The target is a bacterial ASCH domain-containing protein, and the binder is an antibody Fv made of a VH and a VL.

Target sequence: MLIRNKILDEIKAGNISIIFRRWKKPGVKAGGTQMTQRGVLGIDSVKIVTEKQITESDAKAAGFKSKKDLIADLYDRDEDIYRIEVHWVGEDPRKALRADDKLSKTELDEVIAKLRKLDAGSQRGNWTQLYLQMIHDQPNTHAQILAESIGLSIPTFKPWVRKLKALGLTESLRPGYRLSPRGEKVLEALRQKHER

Starting antibody, VH and VL, each numbered sequentially along its own chain: VH: EVQLVESGGGLVQPGGSLKLSCAASGFDFDYYFMHWVRQASGKGLEWVGRIMTKDNNYATAYAASMRGRLTISRDDSKNTAFLQMNSLKSDDTAMYYCVIQANLRLDQWGQGTLVTVSS VL: DIVMTQSPLSLSVTPGEPASISCRSSQSLKLKDEPTFLEWYLQKPGQSPQPLIYLVSRRSSGVPDRFSGSGSGTDFTLKIIRVEAEDAGTYYCMQAAQDPPTFGQGTRLEIK

Structure prediction before any mutation:
């Protein structure tokens, strides 16, 4: 579910608690969470509603001046209207992880063990140190250039980098990537274990 | 100071058997695939086989020219890989290298051990 | 088995001049959802082979930037911008896209 930054800021402030969307299928589940570029939202309710069921109070809770403005924003499409109740949970936990470059030896070993588990899923051998090294050597390089340099497609390359990002080791740029401070420390430790 | 040291080469008669060893040091041996590559005197390189890690159930693969005559194994507790060769022929005469696969390439090569199959 | 064919098989180059070695596979090395496993190795006289290039174009650790690899599909090239005396030896391409991995027949580079 894509949400504009302005709306996310208003949800964080408590000024918006409802989102309306037209969907053929629901894009979120009640009781779940939604990761966004501003942080994590909790999903409290997902209901199909008609235009008649939308109140002026709902429109104001969704950040509109009136129901008329809300209905105009939804466009007249042949899809169900979903009324989604949301609340702010907190900041993206991966942001704090990426900034953490103060790793104990035990924490480094745990991260390295996670990387080795990712590598074990490959029938071609270990790849994680290579991808970290590639990003370290070529920061701010468009993902297409990186992928093509090794004969790999962008749709395949980006998911591999996302696995490293999930561990807080990479950051997305415009263009390309860089290692986070945590990623730099982890790569240094891997190089010492391999090159000893 | 990554090191790979092959041993167990020598002179053997056709039809004989030989077991090569590769002793590894200076790195986490159990994390890497191990390969065997050979080179006959004055000739090119020929891949012989490989063994994967414990996480891959020690899966092996072999070149067709050596099919049914080879067994590659490893003992991770001793940082050692092995190449058992049976039913040796004169055209198996070559320098045999053990090789560590790291970072998706044949990264570290031993100095080789010479196998001579002659009557 | 994929046959790897190198050209030329022998090359004599004056120091400071460029060198180019071709490697052609009998079938495409392109893989669905995987990198292209095309590699280059140098064997100096009396030594074990050493890695130069992997994944078509990536230099191995310690390999000077005068070495570059390129290509796709069935056609691959190793280039040396300015050959130095220490570059003498036999160059092998290898595919690891399909089992068994297979080497080219080698290209001997001599420095004159």
């Amino acid at each position: 579910m894509l949400i504009r930054n302005k709306i996310l800021d208003e949800i964080k402030a408590g000024n918006i608690s409802i989102i309306f969307r037209r969907w053929k299928k629901p894009g979120v589940k009640a009781g779940g969470t939604q990761m966004t570029q501003r942080g994590v939202l909790g999903i409290d309710s997902v209901k199909i509603v008609t235009e008649k069921q939308i109140t002026e109070s709902d429109a104001k809770a969704a950040g509109f001046k009136s129901k008329k403005d809300l209905i105009a924003d939804l466009y007249d499409r042949d899809e169900d209207i979903y009324r989604i109740e949301v609340h702010w949970v907190g900041e993206d936990p991966r942001k704090a992880l990426r900034a953490d470059d103060k790793l104990s030896k035990t924490e480094l070993d745990e991260v390295i063990a996670k990387l080795r588990k990712l590598d074990a899923g490959s029938q071609r051998g270990n790849w994680t140190q290579l991808y970290l090294q590639m990003i370290h050597d070529q920061p701010n390089t468009h993902a297409q250039i990186l992928a093509e340099s090794i004969g790999l497609s962008i749709p395949t390359f980006k998911p591999w980098v996302r696995k490293l990002k999930a561990l807080g080791l990479t950051e997305s740029l415009r263009p390309g990537y860089r290692l986070s401070p945590r990623g730099e420390k982890v790569l240094e430790a891997l190089r010492q274990k391999h090159e000893r | 100071e990554v090191q790979l040291v092959e041993s167990g080469g020598g002179l053997v008669q056709p039809g004989g058997s030989l077991k090569l060893s590769c002793a590894a040091s200076g790195f986490d041996f159990d994390y890497y695939f191990m390969h065997w590559v050979r080179q006959a005197s004055g000739k090119g390189l020929e891949w012989v086989g490989r063994i994967m890690t414990k996480d891959n159930n020690y899966a092996t693969a072999y070149a067709a020219s050596m099919r049914g005559r080879l067994t590659i194994s490893r003992d991770d507790s001793k940082n050692t890989a092995f190449l058992q060769m049976n039913s040796l022929k004169s055209d198996d005469t070559a320098m045999y290298y053990c090789v560590i696969q790291a970072n998706l390439r044949l990264d570290q090569w031993g100095q080789g051990t010479l196998v001579t199959v002659s009557s | 088995d994929i046959v790897m064919t190198q050209s030329p098989l022998s090359l004599s180059v004056t120091p400071g001049e460029p060198a180019s070695i071709s490697c052609r596979s009998s079938q495409s090395l392109k893989l669905k959802d995987e990198p292209t496993f095309l590699e280059w190795y140098l064997q100096k006289p009396g030594q074990s082979p050493q890695p130069l290039i992997y994944l078509v174009s990536r230099r191995s650790s310690g390999v000077p930037d005068r070495f570059s690899g390129s290509g796709s599909g069935t056609d691959f090239t190793l280039k040396i911008i300015r050959v130095e005396a220490e570059d003498a030896g036999t160059y092998y391409c290898m595919q690891a896209a399909q089992d068994p991995p297979t080497f080219g027949q080698g290209t001997r580079l001599e420095i004159k």

Every structure and every binding outcome described here was computed by a model, not measured, so whether any of these designs truly binds is unknown.

The first step paired two VL mutations in CDR-L1, D33W and P35V. Binding to the target was what was examined for the D33W and P35V variant, and the predicted result was a large loss relative to the incumbent, which here was the starting antibody and stayed in place. In the incumbent, VL D33 hydrogen-bonded to target T156, and VL P35 packed against target I150 and L152. The model found no trustworthy arrangement for the variant, so its new contacts cannot be read. Bulky tryptophan cannot replace the charge of aspartate, which may have contributed, but the pair leaves the blame undivided.

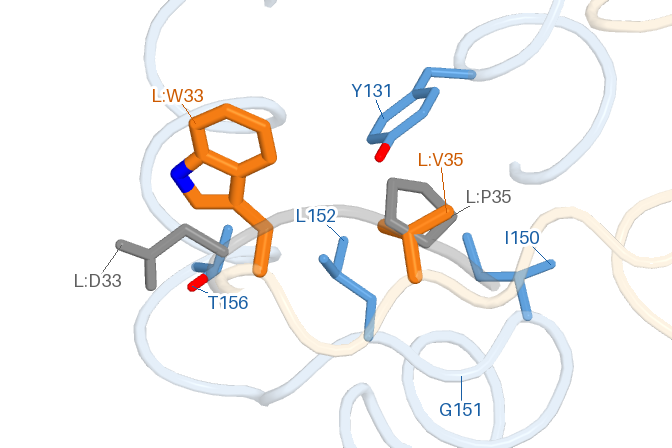
VL D33W and P35V laid onto the earlier design's pose, with the old side chains in gray, the new ones in orange and target residues Y131, I150, G151, L152 and T156 in blue. Here and below, any dashes link polar atoms that lie close in one sampled model; a bond that most other predictions lack is treated as absent in the text.

The second step changed VL R58M in CDR-L2 and VL P101Y in CDR-L3. On the matter of R58M with P101Y, predicted binding improved, and the pair was carried forward as the new incumbent. R58 had packed on target M134 and I150, formed a salt bridge with D137 and hydrogen-bonded to Q138. M58 kept the packing and gave up the polar contacts. Position 101 had no steady target contact before or after. Elsewhere, VH N103 gained a hydrogen bond to target N126. Methionine's uncharged side chain probably suits M134 and I150, but the two mutations were not separated.

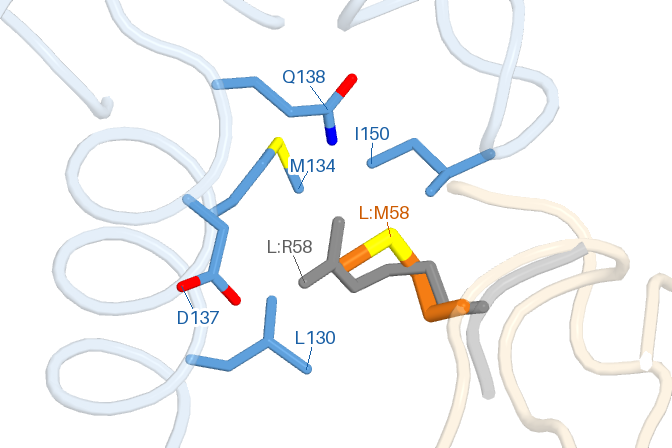
VL R58M beside target residues L130, M134, D137, Q138 and I150.

The third step combined VH D55K in CDR-H2 with VL S61G, near CDR-L2. Modelled together, D55K and S61G brought a verdict of loss, and the incumbent was kept. D55 packed on target A120, and so did K55. S61 touched nothing steadily, nor did G61. The one recorded loss was elsewhere: VH Y32 no longer packed on target N126. Reversing the charge at position 55 may have been unwelcome near a target surface that includes R116 and R124, though the contacts do not prove it and S61G remains a possible contributor.

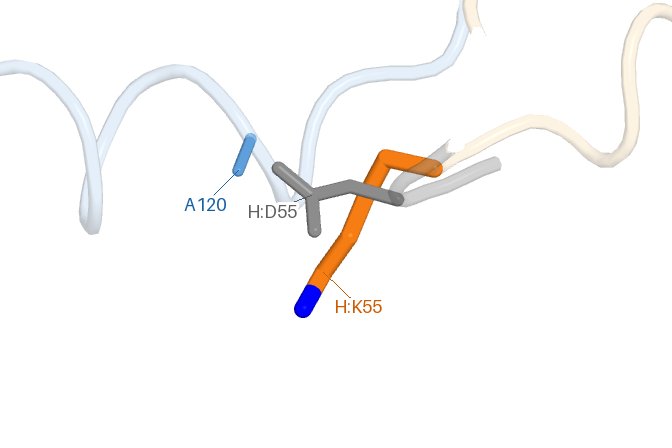
VH D55K beside target residue A120.

The fourth step made two VL mutations in CDR-L1, D33H and F37E. The comment attached to D33H with F37E was that they seemed to hurt predicted binding badly, so neither was retained. D33 had hydrogen-bonded to target T156, while F37 had laid its aromatic ring against target R124. With no reliable pose for the variant, the fate of those contacts is unknown. Glutamate could in principle attract an arginine, yet it lacks phenylalanine's aromatic surface, which may matter more here. The result cannot be assigned to either mutation alone.

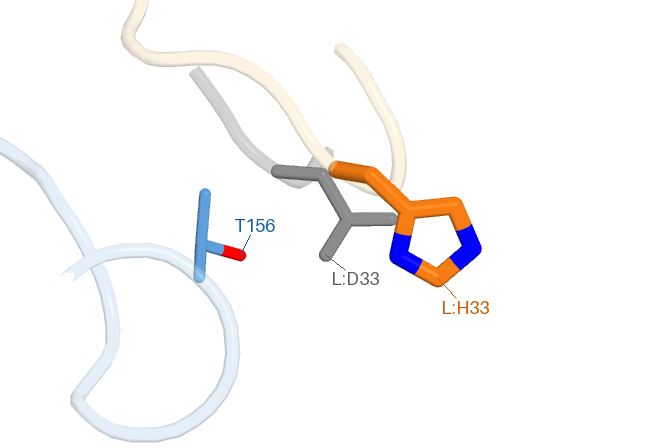
VL D33H beside target residue T156.

The fifth step was a single mutation in CDR-H2, VH N56H. Binding to the target was examined for N56H, and the predicted result was a gain over the incumbent. H56 was therefore carried forward. N56 had made only fleeting contact with target A120, S122 and Q123. The histidine side chain hydrogen-bonded to the backbone of A120 and S122 and also packed on A120, where the target helix gives way to a loop. VH A102 additionally came to pack on target H194. A larger side chain that is both aromatic and polar plausibly suits this spot, since it can pack and hydrogen-bond at once.

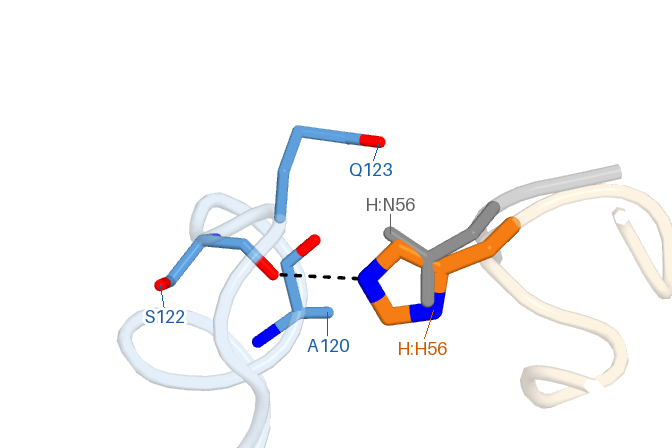
VH N56H beside target residues A120, S122 and Q123.

The sixth step was VL L55I in CDR-L2. On the matter of L55I, predicted binding was essentially unaffected, and the incumbent kept its leucine. Both side chains packed on target I150. The model also showed VH D107 gaining a salt bridge with target R196, while VL T36 lost a backbone-to-backbone hydrogen bond with I150. Leucine and isoleucine are equally greasy and equal in size, which probably explains why the exchange mattered so little.

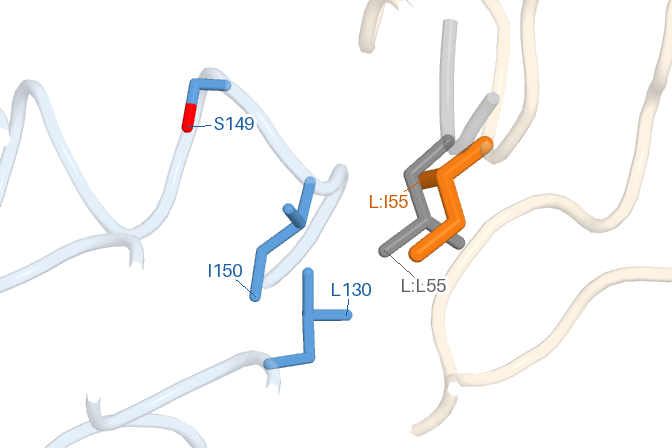
VL L55I beside target residues L130, S149 and I150.

The seventh step joined VH Y31H in CDR-H1 to VL A96R in CDR-L3. For Y31H with A96R, the computed verdict was a heavy loss, and the incumbent stood. Y31 had packed on target R116, D119 and N126 and hydrogen-bonded to D119. A96 had used its backbone to hydrogen-bond to target R124. No dependable pose emerged for the variant. An added arginine close to R124 would bring like charges together, a possible cause, but the smaller ring at position 31 could equally be responsible.

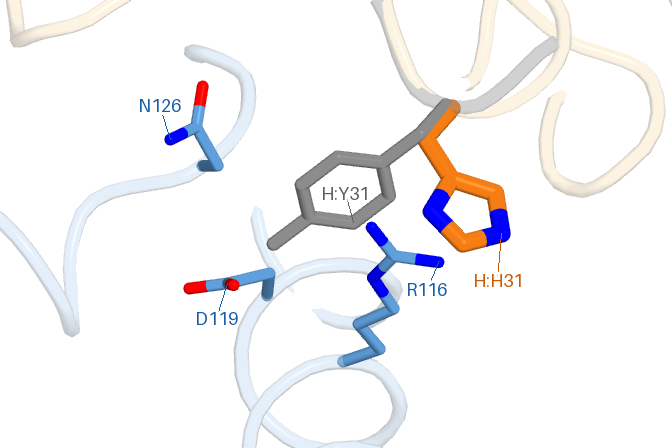
VH Y31H laid onto the earlier design's pose, with target residues R116, D119 and N126.

The eighth step was VH G26P in CDR-H1. The comment attached to G26P was that it seemed not to matter for predicted binding, and the mutation was not kept. G26 had only brushed target K193 and R196, whereas P26 packed on R196. VH E1 gained a backbone-to-backbone hydrogen bond with target E195, but VH Y32 and A102 both lost their packing on H194. These gains and losses may simply have offset one another at the edge of the interface.

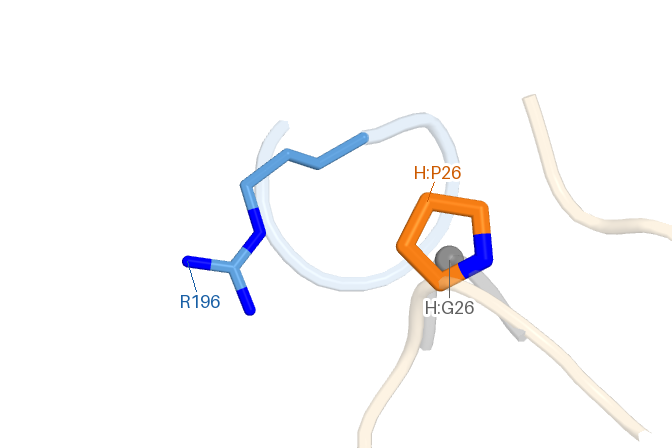
VH G26P beside target residue R196.

The ninth step returned to CDR-L1 with VL F37H alone. Binding to the target was examined for F37H, and the predicted result was a loss relative to the incumbent, which kept its phenylalanine. H37 still packed on target R124, as F37 had. Around it, VH N103 lost its backbone hydrogen bond to N126, Y32 lost its packing on N126 and A102 its packing on H194, while N103 and L104 picked up new packing on L130, G125 and N126. Histidine is smaller and more polar than phenylalanine, so it probably offers R124 a poorer surface.

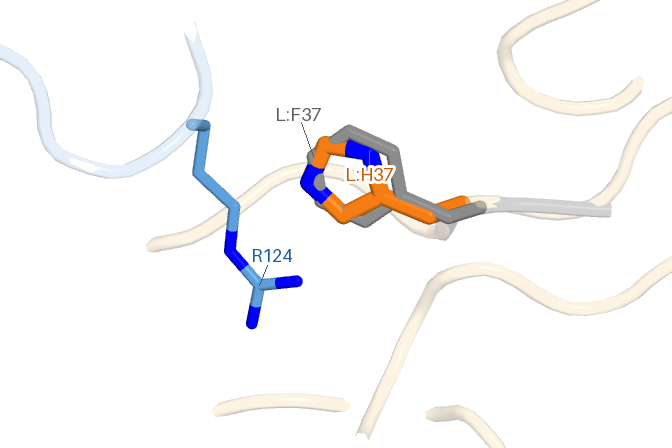
VL F37H beside target residue R124.

The tenth step tried VH D55P in CDR-H2. On the matter of D55P, predicted binding was unaffected to any meaningful degree, and aspartate stayed in the incumbent. Either side chain packed on target A120, with no other contact change recorded. Small, flat A120 appears to ask little of this position beyond modest packing.

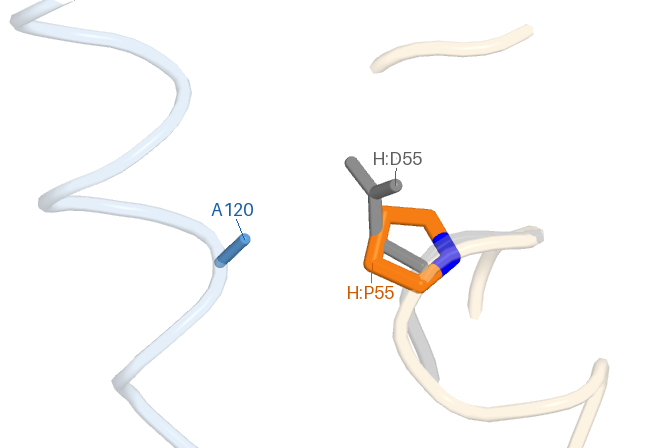
VH D55P, with the old binder laid onto the new pose, beside target residue A120.

The eleventh step tested VH Y31V in CDR-H1 by itself. Y31V was modelled, and the verdict was a severe loss; the incumbent was unchanged. Y31 had packed on target R116, D119 and N126 and hydrogen-bonded to D119. V31 packed on R116 only, and its backbone hydrogen-bonded to N126. VH N103 lost both of its hydrogen bonds to N126, and A102 its packing on H194. Valine is smaller than tyrosine and has no hydroxyl, so it probably cannot cover this polar, charged patch.

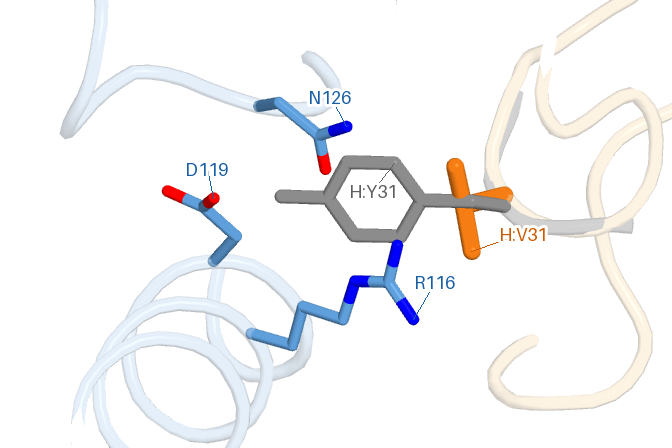
VH Y31V beside target residues R116, D119 and N126.

The twelfth step changed two VH residues, F33I in CDR-H1 and N103G in CDR-H3. The comment attached to F33I with N103G was that they seemed to hurt predicted binding greatly, and both were dropped. F33 had packed on the target loop at Q123, R124 and G125. N103 had hydrogen-bonded to N126 through its backbone and in a second hydrogen bond, and had packed on Q129. The variant had no reliable pose. Isoleucine lacks an aromatic ring and glycine has no side chain, so either could be at fault.

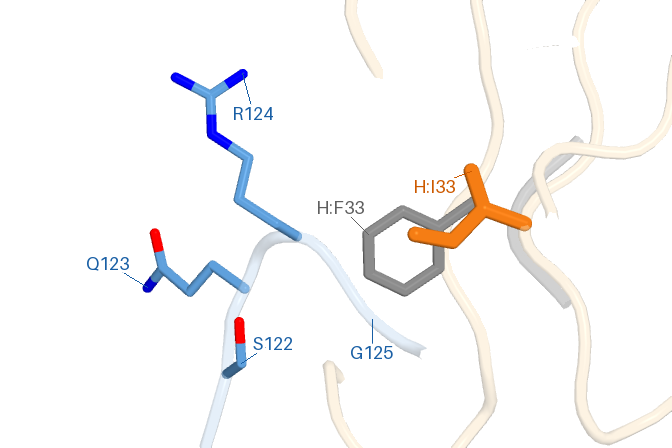
VH F33I beside target residues S122, Q123, R124 and G125.

The thirteenth step was VL P35E in CDR-L1. Binding to the target was examined for P35E, and the predicted result was a large loss relative to the incumbent, which retained proline. P35 had packed on target I150. E35 packed on I150 and L152 and hydrogen-bonded to Y131, so the contact list actually grew. The likely cost is placing a charged side chain against greasy I150 and L152.

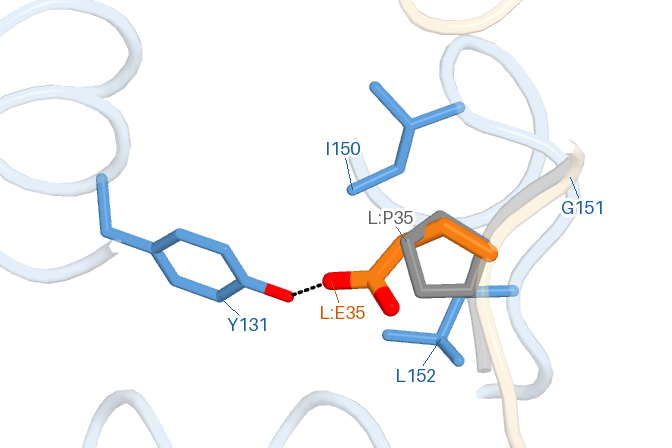
VL P35E beside target residues Y131, I150, G151 and L152.

The fourteenth step altered neighbors in CDR-H1, VH Y31D and Y32F. On the matter of Y31D with Y32F, predicted binding suffered severely, and the incumbent kept both tyrosines. Y31 had its contacts with target R116, D119 and N126, while Y32 packed on N126 and H194 and hydrogen-bonded to H194. The variant's pose was not trustworthy. An aspartate at 31 would face D119 with a like charge, a plausible reason, though Y32F was changed too.

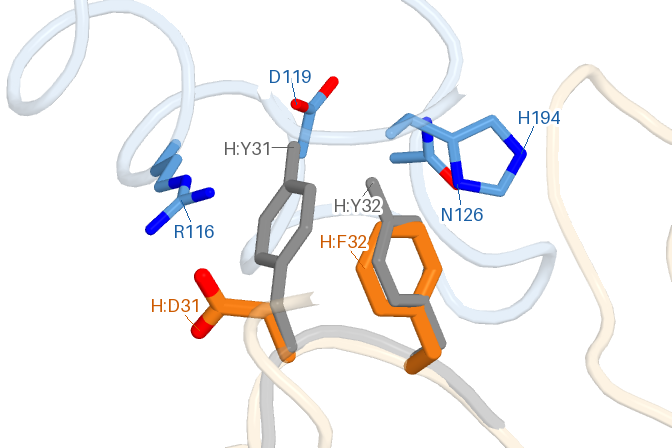
VH Y31D and Y32F laid onto the earlier design's pose, with target residues R116, D119, N126 and H194.

The fifteenth step paired VH Y32F with VL M58R, which restored the original arginine in CDR-L2. For Y32F with M58R, the modelled verdict was neutral, and the incumbent stayed. F32 kept its packing on target N126 and H194 but lost the hydrogen bond to H194. R58 packed on L130, M134 and I150 and regained the salt bridge with D137. VH V2 also packed on E195. The new salt bridge may have offset the lost hydrogen bond, but the pair cannot show this.

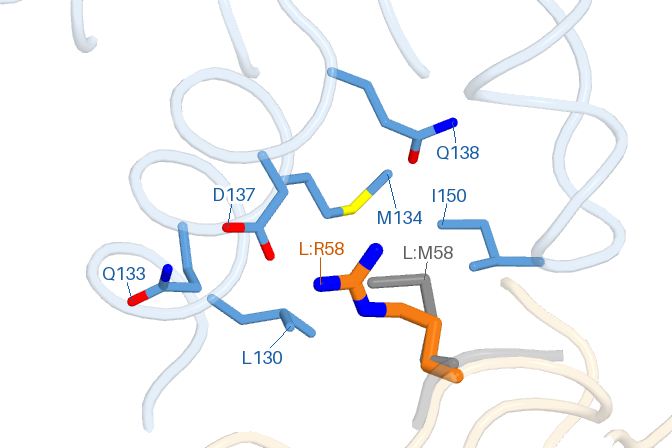
VL M58R beside target residues L130, Q133, M134, D137, Q138 and I150.

The sixteenth step combined VH F33M in CDR-H1 with VL A97N in CDR-L3. The comment attached to F33M with A97N was that they seemed to hurt predicted binding substantially, so the incumbent remained. F33 had packed on target Q123, R124 and G125, and A97 had hydrogen-bonded to R124 through its backbone. Again no dependable pose was available. Methionine is greasy but not aromatic, which may be the shortfall, although A97N could also have contributed.

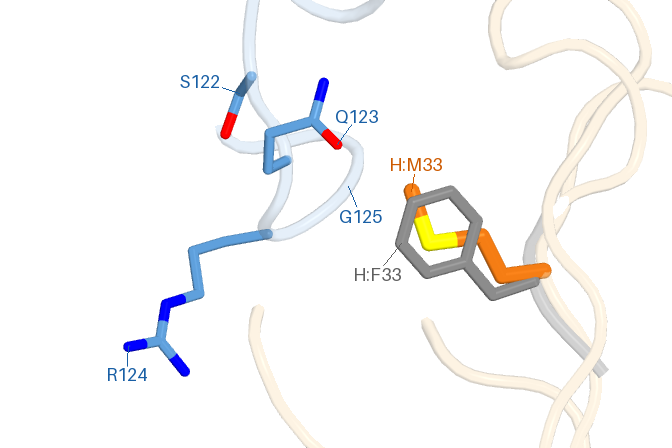
VH F33M laid onto the earlier design's pose, with target residues S122, Q123, R124 and G125.

The seventeenth step joined VH D107E in CDR-H3 to VL T36N in CDR-L1. Binding to the target was examined for D107E with T36N, and the predicted result was a gain over the incumbent; both mutations were adopted. D107 had hydrogen-bonded to target H194, and E107 did so while also packing on it. T36 had shared a backbone-to-backbone hydrogen bond with I150, whereas N36 only grazed I150 and G151. VH V2 gained packing on E195 and F27 on H194, while A102 lost its packing there. Glutamate's longer side chain probably helps it cover H194, but the pair was never separated.

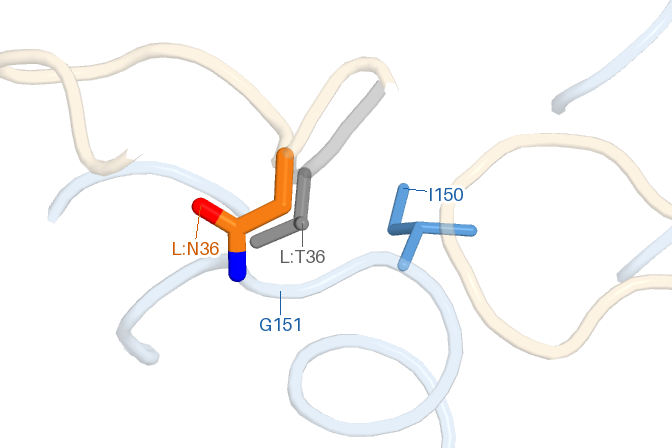
VL T36N beside target residues I150 and G151.

That last variant was the best of the series, predicted to bind far better than the starting antibody. It carries VH N56H and D107E with VL T36N, R58M and P101Y.

Final antibody, VH and VL: VH: EVQLVESGGGLVQPGGSLKLSCAASGFDFDYYFMHWVRQASGKGLEWVGRIMTKDHNYATAYAASMRGRLTISRDDSKNTAFLQMNSLKSDDTAMYYCVIQANLRLEQWGQGTLVTVSS VL: DIVMTQSPLSLSVTPGEPASISCRSSQSLKLKDEPNFLEWYLQKPGQSPQPLIYLVSMRSSGVPDRFSGSGSGTDFTLKIIRVEAEDAGTYYCMQAAQDPYTFGQGTRLEIK

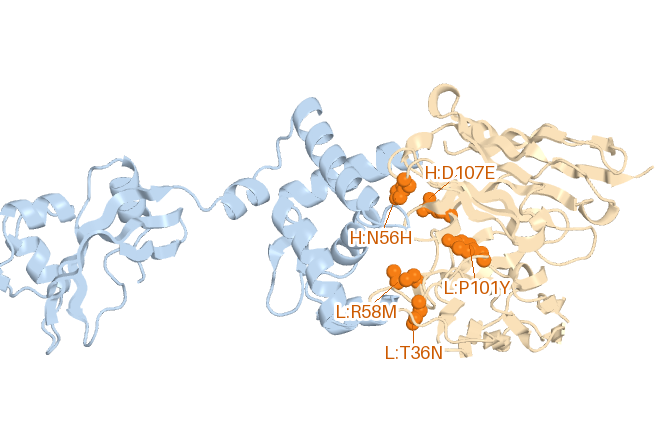
The whole final complex, with the target in pale blue, the binder in pale orange and the side chains that differ from the start as orange spheres.

What this target wants, as far as the predictions show, is an aromatic-rich VH surface around its 116 to 126 stretch and a greasy VL patch against I150. VH Y31 is the clearest requirement: valine alone was predicted to be very costly, and histidine and aspartate fared as badly in pairs. The predictions favor a large aromatic side chain with a hydroxyl there, facing R116, D119 and N126. VH F33 and VL F37 both pack on R124, and the predictions favor keeping phenylalanine at each. The evidence at 37 includes a single mutation, while that at 33 comes only from pairs.

Against I150, the predictions favor uncharged side chains: leucine or isoleucine at VL 55, and proline rather than glutamate at VL 35. At VL 58, methionine arrived with a gain, yet arginine returned in a neutral pair, so the preference is unsettled. VL D33 is best left alone, with the caution that both of its replacements were tested in company.

Histidine at VH 56 has the cleanest support of any gain, since it was tested alone. Glutamate at VH 107 looks promising beside H194 but shares its credit with VL T36N. VH 55 and VH 26 seem tolerant of proline, though lysine at 55 came with a loss. Above all, the predictions advise against shrinking the aromatic residues or putting charge against the greasy patch, and they show that a longer list of contacts does not guarantee better predicted binding.